# Binding a Greasy, Charged Patch on an SRPBCC Protein

How does a small helical binder cover exposed leucines and isoleucines while accommodating the lysines beside them? This is the problem posed by a site on our target, an SRPBCC family protein from Nitrososphaerota. All structures and binding outcomes here are computed, with no experiment behind them.

Target sequence: MVKMNYSFELSCDKDKFFHVLTDYQNLVEYMPRQLQKIEILEKQDRHTIIESTIFLRSIIKKQFSQRLKIDVESENKILLEILDGVAKGTQSTISIILDDEKTVCNIDTNVKLSLKAAILYPIIKKEYTGFLTKITRKIMVNMNE

Starting minibinder: DDMTVDEVFDRLLEHQIEKIRSGSASAKRALLANLRRILRDDDDLSPEDRRIVRETLAIVEAL

Here is the predicted structure of the unmutated complex.
Amino acid sequence: MVKMNYSFELSCDKDKFFHVLTDYQNLVEYMPRQLQKIEILEKQDRHTIIESTIFLRSIIKKQFSQRLKIDVESENKILLEILDGVAKGTQSTISIILDDEKTVCNIDTNVKLSLKAAILYPIIKKEYTGFLTKITRKIMVNMNE
Amino acid sequence: DDMTVDEVFDRLLEHQIEKIRSGSASAKRALLANLRRILRDDDDLSPEDRRIVRETLAIVEAL
Repeated sequence: MVKMNYSFELSCDKDKFFHVLTDYQNLVEYMPRQLQKIEILEKQDRHTIIESTIFLRSIIKKQFSQRLKIDVESENKILLEILDGVAKGTQSTISIILDDEKTVCNIDTNVKLSLKAAILYPIIKKEYTGFLTKITRKIMVNMNE
Repeated sequence: DDMTVDEVFDRLLEHQIEKIRSGSASAKRALLANLRRILRDDDDLSPEDRRIVRETLAIVEAL
């Protein structure tokens, strides 16, 4: 289990940002080359299961699908678990908090990696943090237009 | 379309090996450093997994 943390200051309204994060099917609009499709499979109260299809363009140029369990725990906290695929068992917590009078979004991820994936961890980490940087920036830019 | 976990990581590793064969010193250093870290820091490796990492390290060192 490998831990990754990604944090950034929100430059937009936190409730609107949270709404975009939970509007799962429309997330593809922010990363159309990498997020090919998001399909809602189940929706029960605060629990949603989606299937996301991503395109790993820079390395393999292949589509990759996984199911995610999403639990909206509160107005400022989302729990994710990857249910199958390459990173099965990986868990993320997305939290929007007030830190020293600034609004900060924290994404804490416990990555589950097989031996082969652990060997490639530096590449996986770089790809993941690059993706997070791009999508969050695009969401915040879109909200300030 | 549906790639197994092993197929994805096999292709990623092949890609890294090809970068090293093409002369990428940075790709070689990164892979070596991580393999050495695993051997040094991961006390939970099975004997088989530890052997696989050592063999991989030797292969990458020879590139």

Every substitution is made in the parent, meaning the best binder so far.

## Mutant 1

Q: The starting parent has no reliable pose, so its contacts are unknown. Changing leucine 13 to phenylalanine and asparagine 34 to tyrosine would impair recognition. True?

A: True, predicted recognition suffers. The pose remains uncertain, leaving no contacts to explain why.

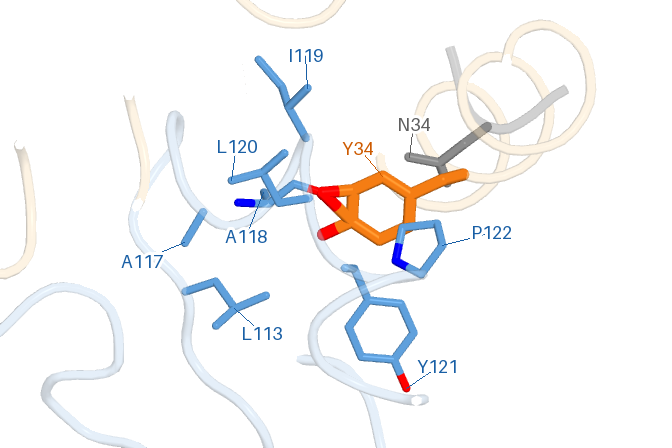
Asparagine 34 to tyrosine near target Ala118, Ile119 and Pro122, with the old side chain gray, the new orange and target residues blue. Only one of the repeated predictions is pictured each time, with dashes for its possible hydrogen bonds; the text counts only contacts that most of the models share.

## Mutant 2

Q: With leucine 13 to methionine in helix 1 and isoleucine 38 to arginine in helix 2, how does binding compare?

A: It is predicted to be weaker, again without a dependable pose.

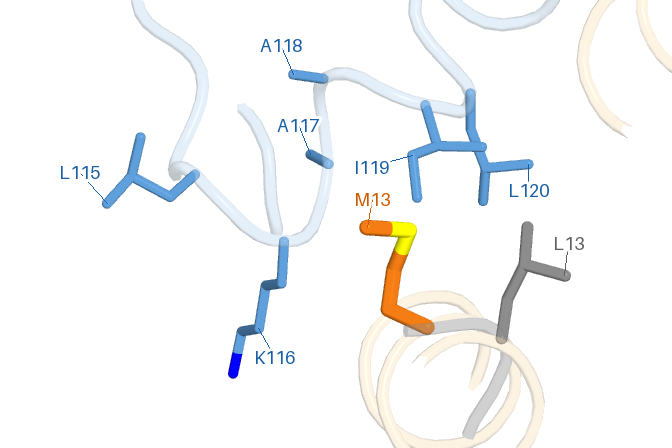
Leucine 13 to methionine near target Ile119 and Leu120, with the parent overlaid on the new pose.

## Mutant 3

Q: Imagine changing only aspartate 1 to serine and isoleucine 38 to leucine. What happens to affinity?

A: Predicted affinity is comparable and the pose unresolved. The parent stays.

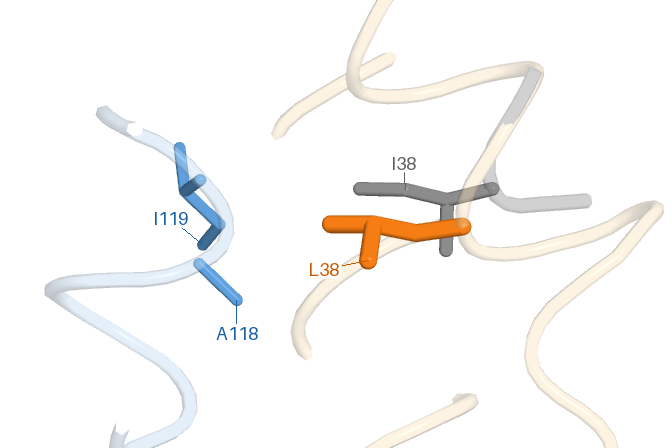
Isoleucine 38 to leucine near target Ala118 and Ile119.

## Mutant 4

Q: Do valine 8 to aspartate and asparagine 34 to glutamate cost us anything?

A: Yes, predicted binding falls. Neither new acid can be reliably placed against the target.

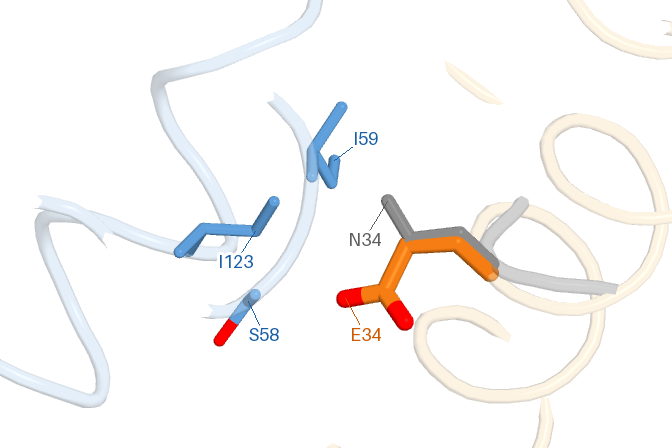
Asparagine 34 to glutamate near target Ser58, Ile59 and Ile123, with the parent overlaid on the new pose.

## Mutant 5

Q: What are valine 8 to glutamate in helix 1 and isoleucine 52 to glutamate in helix 3 likely to do?

A: They greatly enhance predicted binding, giving a new parent with a defined pose. Glu8 rests against target Ile60, while Glu52 meets target Leu115 and forms a salt bridge with Lys116. Glutamate may suit this surface because its carbons can pack while its charge complements lysine.

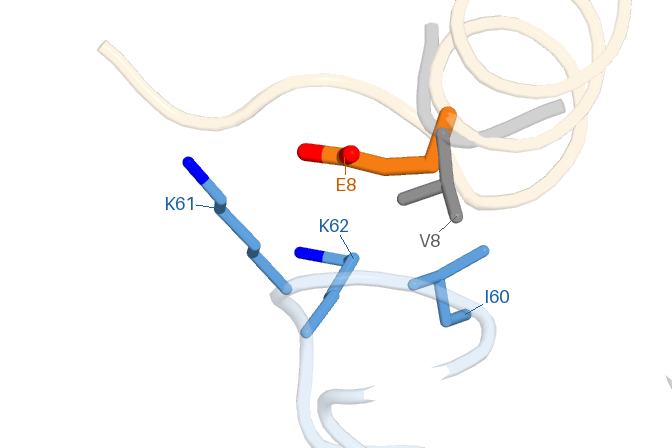
Valine 8 to glutamate near target Ile60, Lys61 and Lys62, with the old parent overlaid on the new pose.

## Mutant 6

Q: Glu8 touches target Ile60, Phe9 nestles among target Ile59, Ile60, Val86, Lys116, Ala117, Leu120 and Ile124, and Glu14 has no steady partner. Glutamate 8 to valine, phenylalanine 9 to methionine and glutamate 14 to arginine would impair recognition. True?

A: True, predicted recognition drops sharply. Val8 still touches target Ile60, but Met9 keeps only Lys116, Ala117 and Leu120, suggesting a poorly filled pocket.

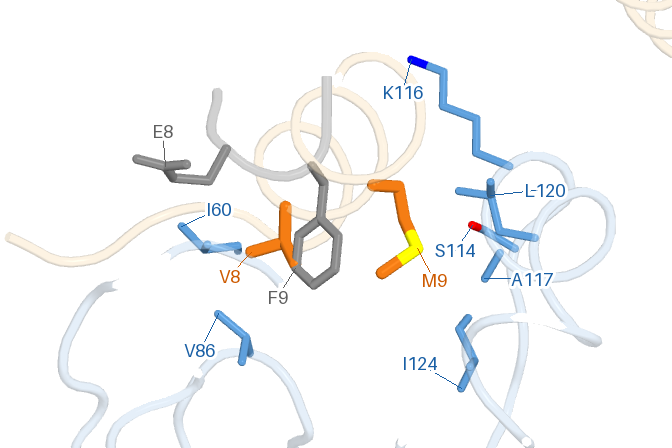
Phenylalanine 9 to methionine and glutamate 8 to valine near target Ile60, Val86 and Leu120.

## Mutant 7

Q: Ala30 grazes target Pro122, and Leu45 grazes target Leu115. How does binding compare after alanine 30 to glycine and leucine 45 to valine?

A: Predicted binding is about the same, so the parent stays. Gly30 still grazes its partner, whereas Val45 loses contact. Such light contacts probably contribute little.

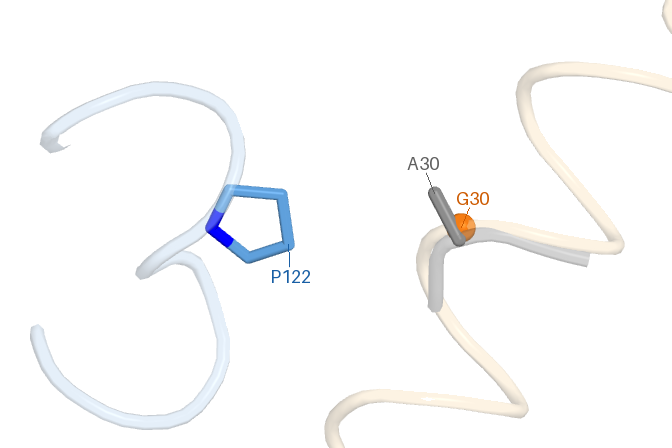
Alanine 30 to glycine beside target Pro122.

## Mutant 8

Q: Imagine threonine 4 to tyrosine, aspartate 42 to glutamine and valine 53 to tyrosine, at positions brushing target Lys62, Met1 and Leu115, respectively. How would affinity compare?

A: Predicted affinity is far lower, and the pose becomes uncertain. A bulky tyrosine may crowd the interface.

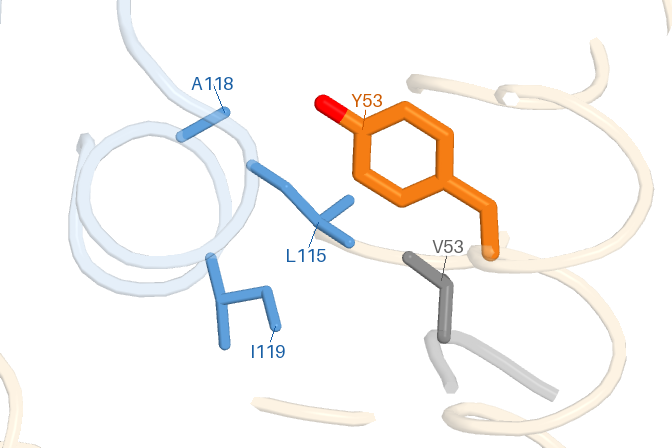
Valine 53 to tyrosine near target Leu115, Ala118 and Ile119.

## Mutant 9

Q: Asp2 pairs with target Lys62, and Phe9 fills its pocket. Do aspartate 2 to tryptophan and phenylalanine 9 to methionine cost anything?

A: Yes, much predicted binding is lost, along with any reliable pose. Removing the salt bridge and the pocket's ring could both contribute.

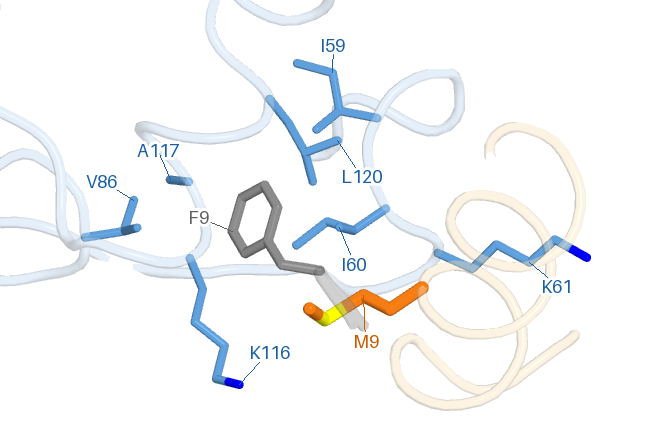
Phenylalanine 9 to methionine near target Ile59, Val86 and Leu120, with the mutant overlaid on the parent's pose.

## Mutant 10

Q: Asp10 pairs with target Lys116, Leu12 touches target Ile59, Leu120 and Ile123, and Leu13 touches target Ile119 and Leu120. What should aspartate 10 to glutamate, leucine 12 to alanine and leucine 13 to tyrosine do?

A: They diminish predicted binding. Glu10 keeps the salt bridge, but Ala12 hardly reaches the surface and Tyr13 retains only target Ile119. Reduced hydrophobic packing is the likely cause.

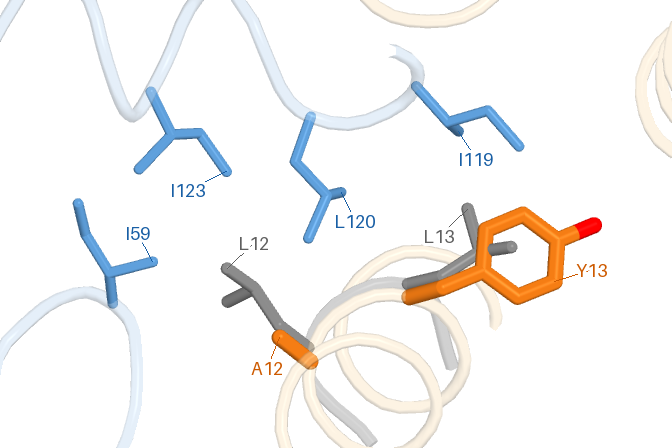
Leucine 12 to alanine and leucine 13 to tyrosine near target Ile59, Ile119, Leu120 and Ile123.

## Mutant 11

Q: Neither Glu14 nor Ser24 steadily contacts the target. Glutamate 14 to arginine and serine 24 to alanine would impair recognition. True?

A: Not true; predicted recognition improves, and this becomes the parent. Neither new residue engages the target, so contacts do not explain the gain.

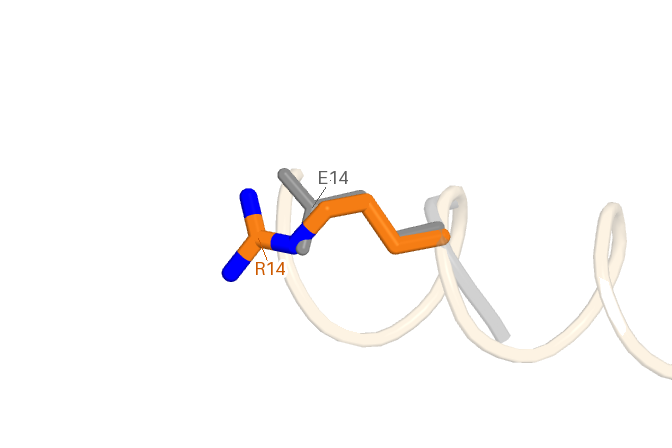
Glutamate 14 to arginine, with no target residue close enough to draw.

## Mutant 12

Q: Asp10 pairs with target Lys116, while Arg37 skims target Val2, Ala118 and Tyr121. How does the mutant with aspartate 10 to serine and arginine 37 to lysine bind?

A: It is predicted to bind far more weakly. Ser10 only brushes target Lys116, and Lys37 has no steady partner. The missing salt bridge is the leading suspect.

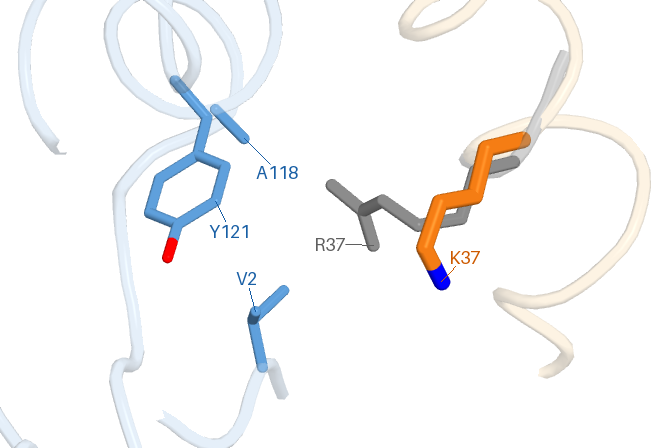
Arginine 37 to lysine near target Val2, Ala118 and Tyr121.

## Mutant 13

Q: Glu8 now lies against target Ile60 and Lys62, while Ala24 has no lasting contact. Imagine reverting glutamate 8 to valine and alanine 24 to serine. Where does affinity go?

A: Predicted affinity is far lower, with no trustworthy pose. Losing an acid beside a target lysine may be responsible, although Ser24 could contribute.

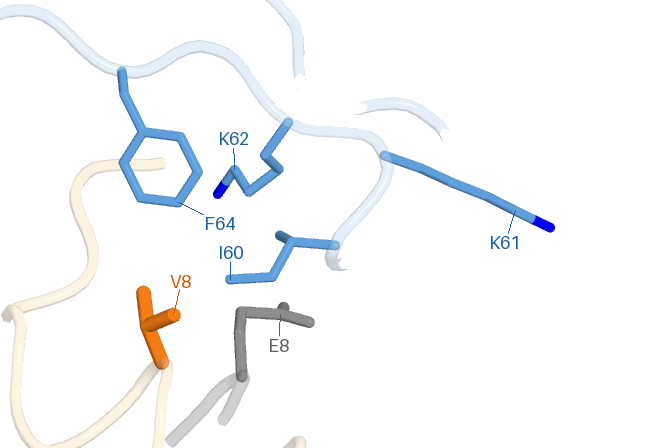
Glutamate 8 to valine near target Ile60, Lys61 and Lys62.

## Mutant 14

Q: Phe9 occupies its pocket, and Asp49 touches target Leu115. Is there a cost to phenylalanine 9 to methionine with aspartate 49 to glutamate?

A: Yes, predicted binding declines. Glu49 keeps its contact, but Met9 loses target Ile59, Ile60 and Ile124, suggesting that a flexible chain cannot replace the broad ring.

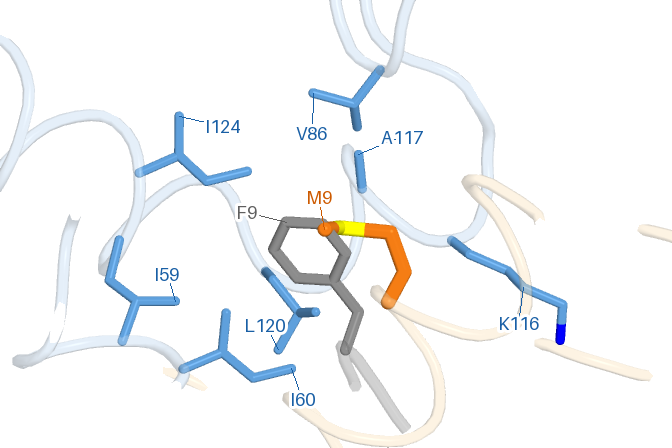
Phenylalanine 9 to methionine near target Ile59, Ile60 and Ile124.

## Mutant 15

Q: Leu12 touches target Ile59, Leu120 and Ile123, Leu31 touches target Ile119, and Asp42 has no steady partner. What are leucine 12 to glutamate, leucine 31 to phenylalanine and aspartate 42 to arginine likely to do?

A: They enhance predicted binding, and all three carry forward. Glu12 retains target Ile59 and Leu120, Phe31 spreads across target Leu120, Pro122 and Ile123, and Arg42 hydrogen-bonds to the backbone of target Leu113. Broader packing and the new bond may both help.

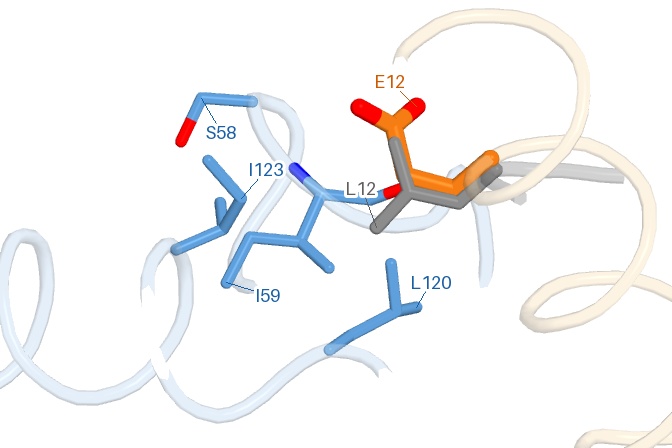
Leucine 12 to glutamate near target Ile59, Leu120 and Ile123.

## Mutant 16

Q: Glu8 touches target Ile60, and Leu35 touches target Ile119. Glutamate 8 to aspartate and leucine 35 to arginine would impair recognition. True?

A: True, predicted recognition is severely impaired and the pose uncertain. Aspartate may be too short, and arginine may bring charge onto a greasy surface.

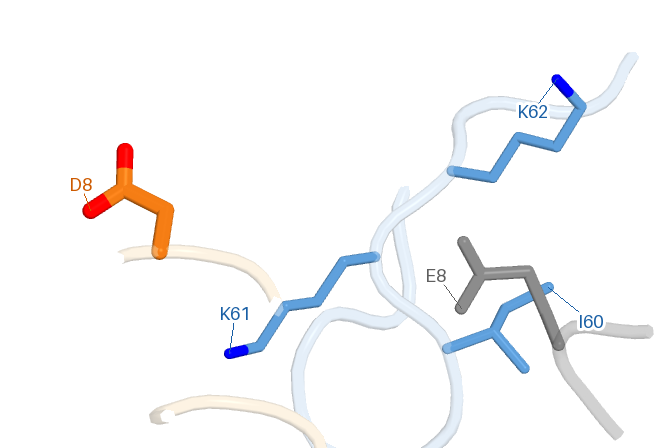
Glutamate 8 to aspartate near target Ile60 and Lys62, with the mutant overlaid on the parent's pose.

## Mutant 17

Q: Phe9 sits in its pocket, and Val53 rests on target Leu115. How does binding compare after phenylalanine 9 to leucine and valine 53 to alanine?

A: It is predicted to be far weaker. Ala53 keeps its contact, but Leu9 loses target Ile59, Val86 and Leu120. Binder Leu13 and Phe31 also leave Leu120, suggesting that the smaller side chains unsettle neighboring packing.

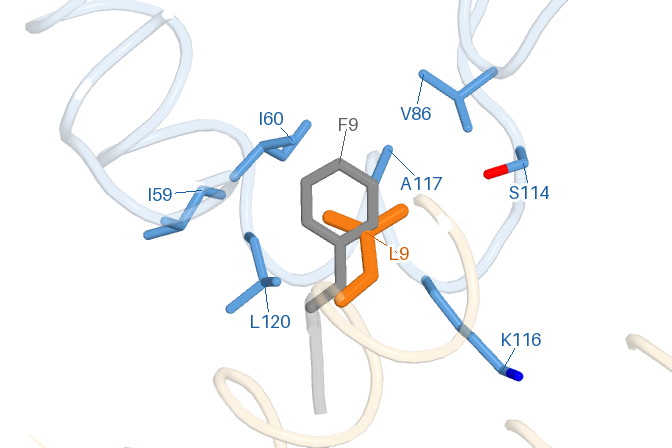
Phenylalanine 9 to leucine near target Ile59, Val86 and Leu120.

## What this target wants

The best predicted binder, far ahead of the start, is mutant 15. It carries the new residues Glu8, Glu12, Arg14, Ala24, Phe31, Arg42 and Glu52.

Final sequence: DDMTVDEEFDRELRHQIEKIRSGAASAKRAFLANLRRILRDRDDLSPEDRREVRETLAIVEAL

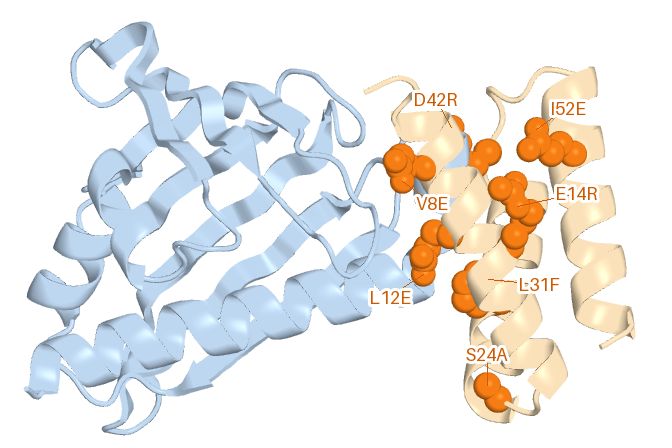
The final complex, with the target pale blue, the binder pale orange and side chains that differ from the start as orange spheres.

Because substitutions always come in groups, individual roles remain inferences. The predictions favor a hydrophobic center: an aromatic Phe9 among target Ile59, Ile60, Val86 and Leu120, with binder Leu13, Phe31, Leu35 and Ile38 covering the target helix from Ala118 to Ile123. Binder position 12 appears to need enough length to pack.

Around that center, they favor acids: Asp10 and Glu52 pairing with target Lys116, and Glu8 lying on target Ile60 near Lys62. Binder Asn34 and Arg42 add hydrogen bonds to the target backbone.

They disfavor designs that replace Phe9 with methionine or leucine, shorten Glu8, remove the charge at position 10, or put arginine at 35 or 38 or tyrosine at 53.